The target is a four helix bundle protein from Flavobacteriaceae.

Target sequence: MTFQSSSELNTAFYKKAVEIGSLSKVISDYLRADLSVLKSNGREDTNIYFSGDIIRQSDSLAPEIMKAAQEPFSEQKHKHAETLKWLTNGLFVNCRRLEKCNSDGREFMSILNRELKKFKKLQKTWMLTI

Starting binder sequence: SFAERLREAFEEAARLLRELIASGDEKEFERVYAKYPVKMVILLVDANDGPVSPEEKREVEERLEEYQRELEELRREIRRKVA

Predicted starting complex, target first:
Amino acid sequence: MTFQSSSELNTAFYKKAVEIGSLSKVISDYLRADLSVLKSNGREDTNIYFSGDIIRQSDSLAPEIMKAAQEPFSEQKHKHAETLKWLTNGLFVNCRRLEKCNSDGREFMSILNRELKKFKKLQKTWMLTI
Amino acid sequence: SFAERLREAFEEAARLLRELIASGDEKEFERVYAKYPVKMVILLVDANDGPVSPEEKREVEERLEEYQRELEELRREIRRKVA
């Protein structure tokens, strides 16, 4: 995708963050319901915690982008950019973890991964503008 | 078009759910039913990445609301059957 202005890039970046939040929410809701059944040893499936992490991480993306947009100084924008990189990396890790979970909802993780790759590409381009 | 893809996805889901009502398989019904919201968000994400007019986007969103109501009626139907 070719952007005509910095404003178009910022809009696309924020929009993708919102989409990842929505996608992560519905996928995680499905997985948590499916994984909440007690295992034969009476313990919860560890993957339920990774699905919760995805919600928390993805919910932080759009607000963090907005905070960066509100900063007047590049140094402060870069602090938010580092937080975004950390969140993005955590999302990829948890996505990989959930690809192996004992739920047929694992099939949705390739779609989330696909969208995270698009987000990371926008993030790299956005980093060049701050 | 995305509106056609949405209609096709709904019709396939509805067909499968009606088969499960006929067989009385409530457990499998609930499993298939629970995936629909996920599939619809995926479709909306795909629609937003394409050259979709605001008019087509509104149509897709309105259709989603209609389809959700229809699927909820199927859910009530199986619950009545297996009660």

All structures and binding effects described here came from computation rather than measurement.

## Variant 1: positions 42 and 45

The first replacements in the binder were I to H at position 42 and V to A at position 45, both in its second helix. I42 had rested against target F108 and I111, and V45 against target E19 and E115.

The variant came out behind in the prediction, so the starting design remained the running best. H42 touched target I111 and E115 but no longer F108, A45 reached only target E19, and binder D46 lost its salt bridge to target R114. Both replacements removed hydrophobic surface, and either could have caused the decline.

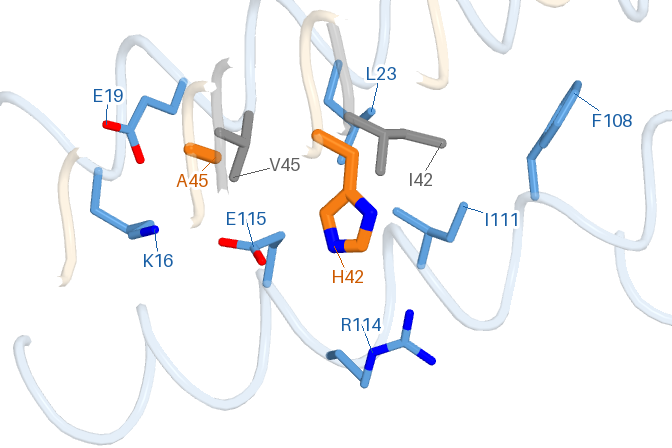
I to H at position 42 and V to A at position 45 near target E19, F108, I111 and E115, with old side chains gray, new ones orange and target residues blue. Each close-up shows one of several predicted models, with close polar atoms joined by dashes; the discussion ignores those that don't recur across predictions.

## Variant 2: positions 41 and 46

This variant combined V to E at position 41 with D to R at position 46. V41 had touched target S22, L23 and V26, while D46 had paired with target R114 but sat near the like-charged E115.

Predicted binding was about the same, and neither replacement was kept. E41 retained valine's neighbors, perhaps through the nonpolar stem of its side chain. R46 gave up the salt bridge and brought a positive charge near target R114, which suggests that this pairing mattered little, unless E41 compensated.

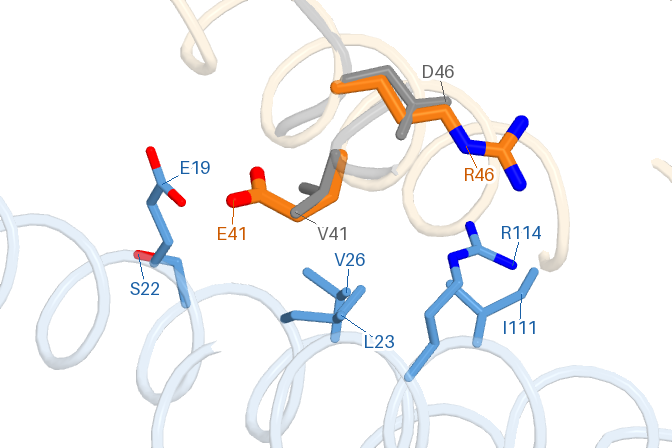
V to E at position 41 and D to R at position 46, with target S22, L23, V26 and R114.

## Variant 3: positions 35 and 49

Next came K to R at position 35 and D to L at position 49. K35 had lain against target Y30 and F108 and formed salt bridges with D104 and E107. Binder D49 had paired with target K16 and K118.

The variant was predicted to bind far more weakly and was dropped. It could not be placed reliably on the target, so its contacts were unknown. Leucine cannot form salt bridges, and arginine's broad tip may not have fitted where lysine's did.

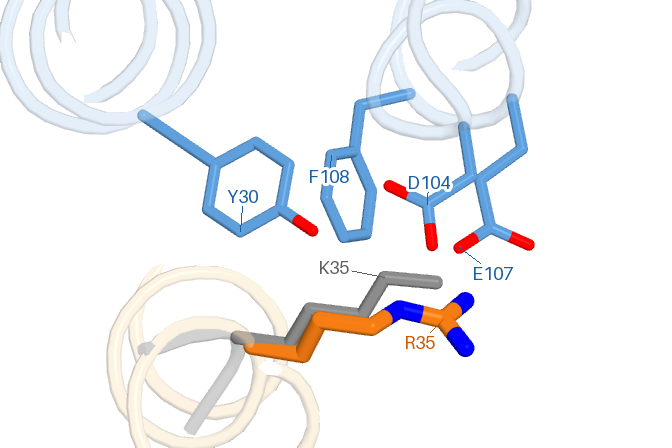
K to R at position 35, overlaid on the earlier pose, with target Y30, D104, E107 and F108.

## Variant 4: position 34

The only replacement was A to Y at position 34, where the small alanine had touched just target Y30.

This variant came out ahead in the prediction and became the running best. Y34 reached target D29 and A33 as well as Y30, and binder R31 also settled against target Y30. The large ring probably covered surface that alanine had left open, outweighing the contacts lost between binder K35 and target E107 and between binder V45 and target E19.

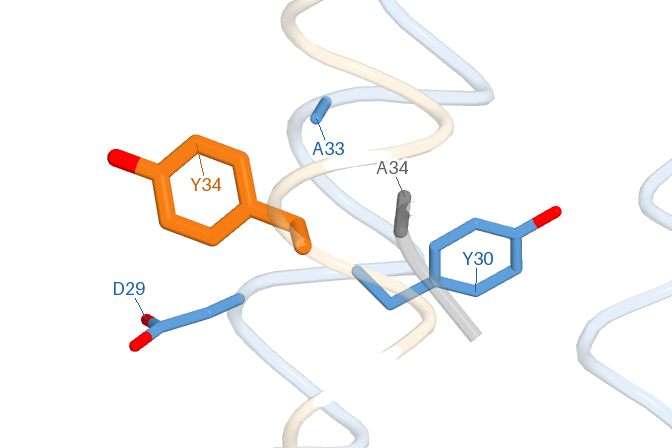
A to Y at position 34, with target D29, Y30 and A33.

## Variant 5: position 38

The running best received V to E at position 38. The valine had nestled among target V26, I27 and F108.

The replacement was predicted to destabilize the complex greatly, and V38 stayed. No dependable bound arrangement emerged. The likely problem was a charge forced into a hydrophobic patch, where glutamate would shed its water without finding a polar partner.

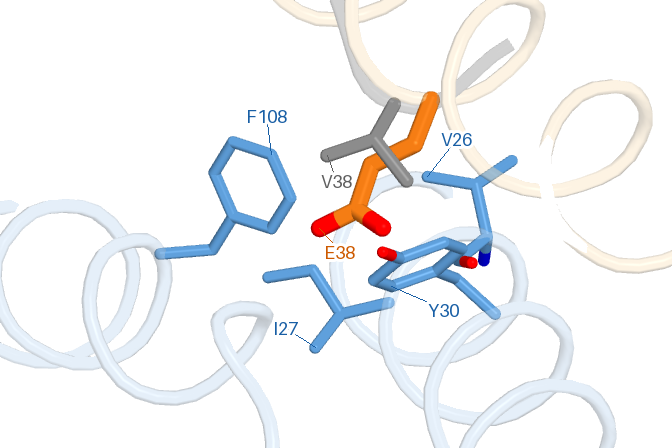
V to E at position 38, overlaid on the earlier pose, with target V26, I27, Y30 and F108.

## Variant 6: positions 34 and 46

Here Y to A at position 34 accompanied D to Q at position 46. Y34 had covered target D29, Y30 and A33, and D46 had paired with target R114.

Predicted binding was weaker, leaving the running best unchanged. A34 touched only target Y30, and Q46 made no lasting contact. Variant 4 makes the missing ring the likelier cause, although the lost salt bridge may have contributed.

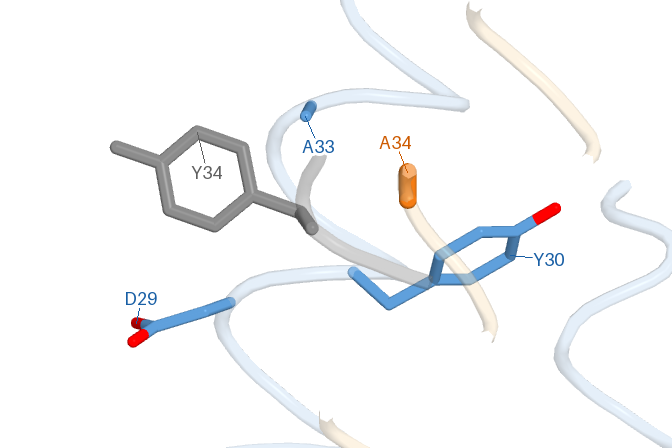
Y to A at position 34, with target D29, Y30 and A33.

## Variant 7: positions 37 and 45

The replacements were P to Q at position 37 and V to I at position 45. In the running best, P37 had touched target V26, and V45 had touched target E115.

The variant was predicted to bind more tightly and became the running best, carrying Y34 forward too. Q37 still met target V26, while the longer I45 spanned target E19, L23 and E115. Some contacts disappeared elsewhere, including the salt bridge from binder R31 to target D104. Isoleucine may have filled space better, and removing proline, which interrupts backbone hydrogen bonding, may have steadied the helix. Neither replacement was tested alone.

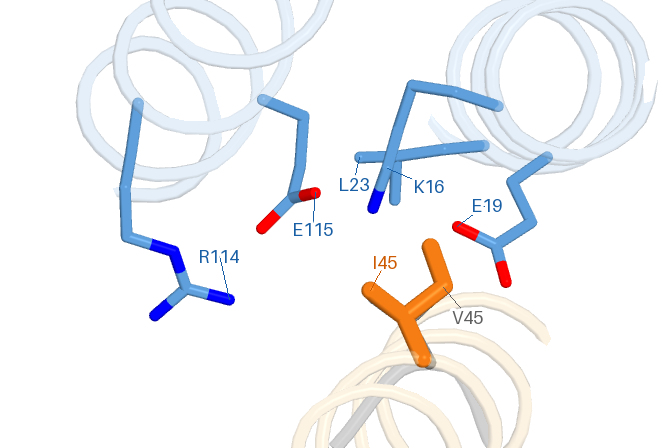
V to I at position 45, with target E19, L23 and E115.

## Variant 8: positions 34 and 37

Y to A at position 34 was now paired with Q to L at position 37. Y34 had lain against target D29 and Y30, and Q37 against target V26.

The pair came out behind in the prediction and was discarded. L37 preserved the contact with target V26, whereas A34 lost target D29. This again pointed to the value of a large ring at position 34.

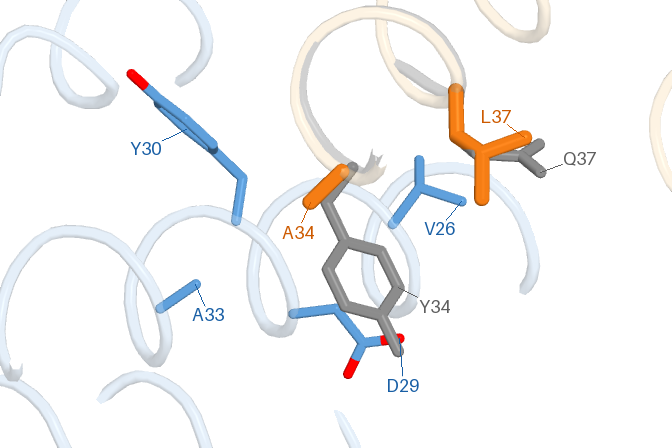
Y to A at position 34 and Q to L at position 37, with target V26, D29, Y30 and A33.

## Variant 9: positions 31 and 34

This variant carried R to D at position 31 and Y to I at position 34. In the running best, R31 had made a hydrogen bond to target Y30 and a salt bridge to target D34. Binder Y34 had touched target D29 and Y30.

Predicted binding was much weaker, and both replacements were rejected. D31 only grazed target Y30, and I34 did not reach target D29. The binder also shifted, separating its K35 from target Y30 and D104 and its V38 from target I27. Reversing a charge near acidic target residues and removing the ring may both have unsettled it.

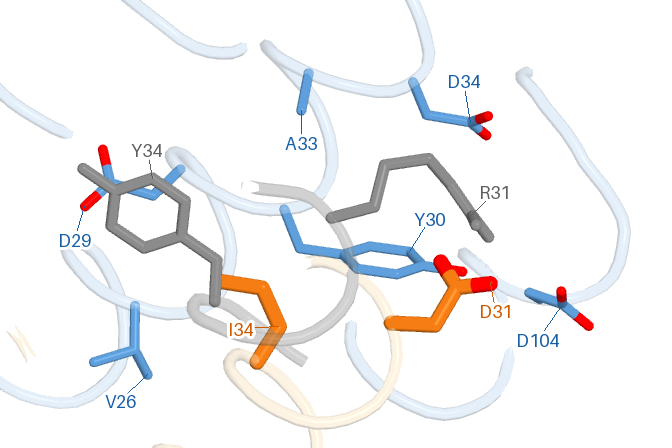
R to D at position 31 and Y to I at position 34, with target D29, Y30, D34 and D104.

## Variant 10: positions 30 and 31

E to D at position 30 came with R to Y at position 31. Binder E30 had touched target A33, and R31 had engaged target Y30 and D34.

The variant fell far behind the running best in the prediction. The shorter D30 had no consistent contact, Y31 kept only packing against target Y30, and binder K35 lost its salt bridge to target D104. The loss of these charge pairs plausibly explained much of the drop.

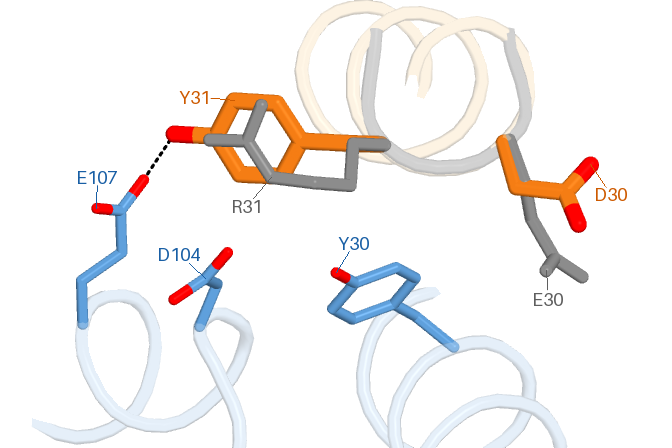
R to Y at position 31 and E to D at position 30, with the old binder overlaid on the new pose near target Y30, D104 and E107.

## Variant 11: positions 31 and 42

The replacements were R to P at position 31 and I to K at position 42. R31 had interacted with target Y30 and D34, and I42 with target F108 and I111.

Together they were predicted to destabilize the complex severely, and neither was kept. P31 scarcely reached target Y30, and K42 lost target F108. The salt bridges from binder K35 to target D104 and binder D46 to target R114 also vanished. Proline may have distorted the helix, while lysine probably suited the hydrophobic surface poorly.

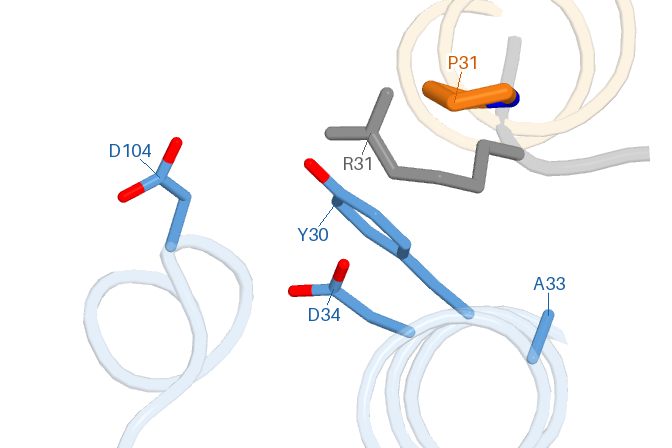
R to P at position 31, with target Y30, A33, D34 and D104.

## Variant 12: positions 31 and 42

The same sites received R to Q at position 31 and I to T at position 42, replacing the arginine beside target Y30 and D34 and the isoleucine beside target F108 and I111.

This variant was predicted to bind more weakly, so the running best stood. Q31 merely brushed target Y30 and D34, and T42 made faint contact with target L23, I111 and R114. Binder K35 again parted from target D104. Every replacement of I42 had lost target F108, suggesting that a hydrophobic side chain belonged there, though none was tested alone.

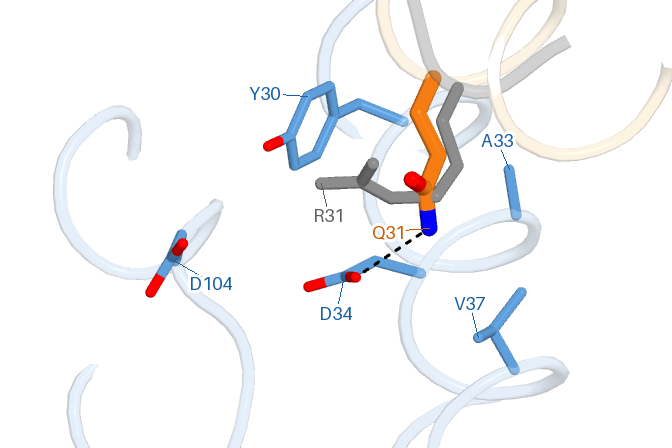
R to Q at position 31, with target Y30, A33, D34 and D104.

## Variant 13: position 30

The single replacement was E to V at position 30, where glutamate had leaned on target A33.

Predicted binding was weaker, and E30 was retained. V30 hardly reached target A33. Its shorter length or lower preference for helices may have mattered, but so small a contact change did not clearly explain the result.

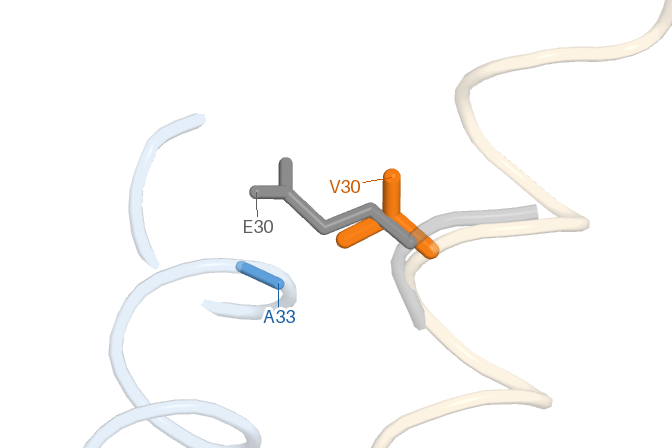
E to V at position 30, with target A33.

## Variant 14: positions 31 and 37

R to V at position 31 was combined with Q to I at position 37. R31 had bonded to target Y30 and D34, and Q37 had touched target V26.

The variant came out about level in the prediction and was not adopted. V31 rested against target A33 and D34, I37 stayed on target V26, and binder K39 gained contact with target F108. Arginine therefore seemed replaceable, perhaps because new packing compensated. Unlike the other variants at position 31, this one also preserved the salt bridge from binder K35 to target D104.

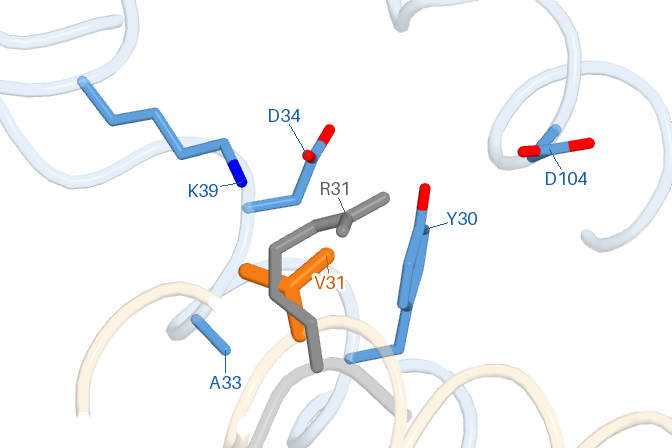
R to V at position 31, with target Y30, A33, D34 and D104.

## Variant 15: positions 34 and 49

This variant had Y to W at position 34 and D to T at position 49. Y34 had touched target D29 and Y30. D49 had paired with target K16 and K118, while lying near the target's acidic E19 and E115.

Predicted binding was essentially unchanged, as was the running best. W34 kept tyrosine's neighbors and added target V26, although binder R31 lost its hydrogen bond to target Y30. T49 only skimmed the target lysines. Another aromatic ring apparently served, and removing aspartate may have relieved repulsion as well as attraction.

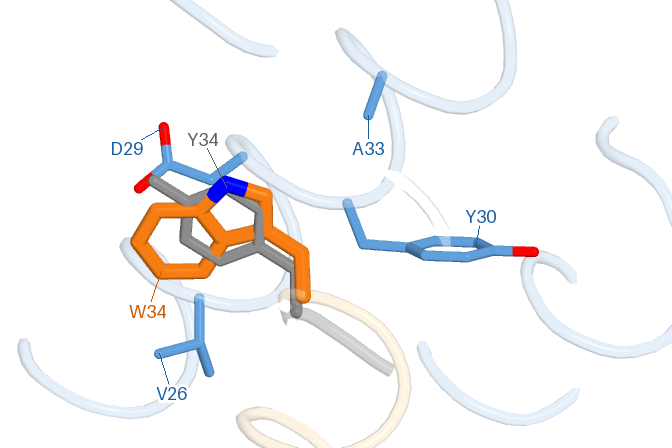
Y to W at position 34, with target V26, D29, Y30 and A33.

## Variant 16: positions 30 and 35

E to K at position 30 accompanied K to R at position 35. E30 had touched target A33, while K35 had lain along target Y30 and paired with D104.

The variant was predicted to bind much more weakly and was set aside. K30 still touched target A33, but R35 hydrogen-bonded to target Y30 and paired with E107 in place of D104. Binder R31 lost its own hydrogen bond to target Y30. Both variants containing R35 fared very poorly, implicating arginine there, though each carried another replacement.

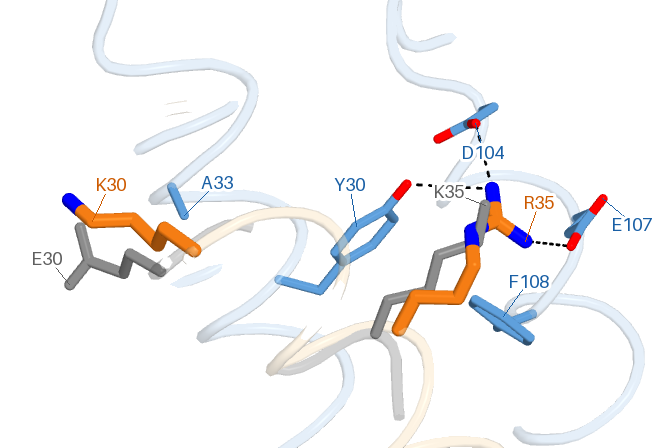
K to R at position 35 and E to K at position 30, with target Y30, A33, D104 and E107.

## Variant 17: positions 38 and 45

The replacements were V to I at position 38 and I to L at position 45. V38 had sat among target V26, I27 and F108, and I45 among target E19, L23 and E115.

The pair came out far behind in the prediction and was not kept. I38 added target Y30 to its neighbors, L45 kept the same partners, and binder V41 lost target V26. These modest changes did not account for so large a drop, although extra bulk at position 38 may have wedged the helices apart.

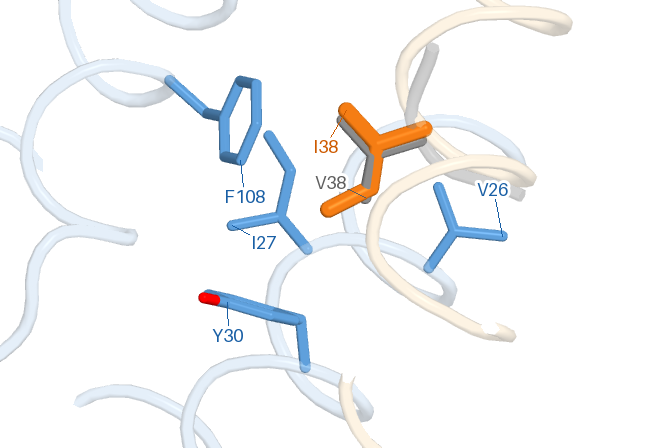
V to I at position 38, with target V26, I27, Y30 and F108.

## What the target favors

Variant 7 was the best overall, with predicted binding far stronger than that of the starting design. It carried A to Y at position 34, P to Q at position 37 and V to I at position 45.

Final binder sequence: SFAERLREAFEEAARLLRELIASGDEKEFERVYYKYQVKMVILLIDANDGPVSPEEKREVEERLEEYQRELEELRREIRRKVA

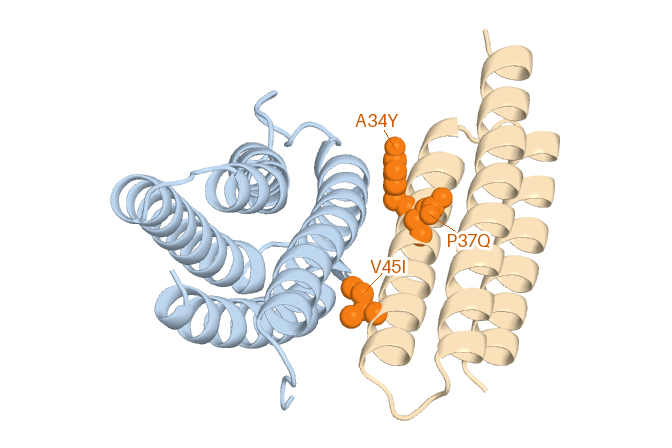
The final complex, with the target pale blue, the binder pale orange and side chains that differ from the start as orange spheres.

The predictions favored a binder helix with a hydrophobic center: valine at position 38 against target V26, I27 and F108, isoleucine at 42 against target F108 and I111, and isoleucine at 45 reaching target L23, the last introduced together with glutamine at 37. Beside this center, they favored an aromatic ring at 34 over target D29 and Y30, glutamate at 30, and lysine at 35 paired with target D104. Position 31 accepted arginine or, in one combination, valine. Binder positions 37, 41, 46 and 49 appeared more tolerant, judging from paired replacements.

The clearest things to avoid were a negative charge at 38, a small side chain at 34 and valine at 30. Paired replacements also argued against polar residues at 42, arginine at 35, changes that pulled binder K35 away from target D104, and even conservative reshaping of positions 38 and 45 together.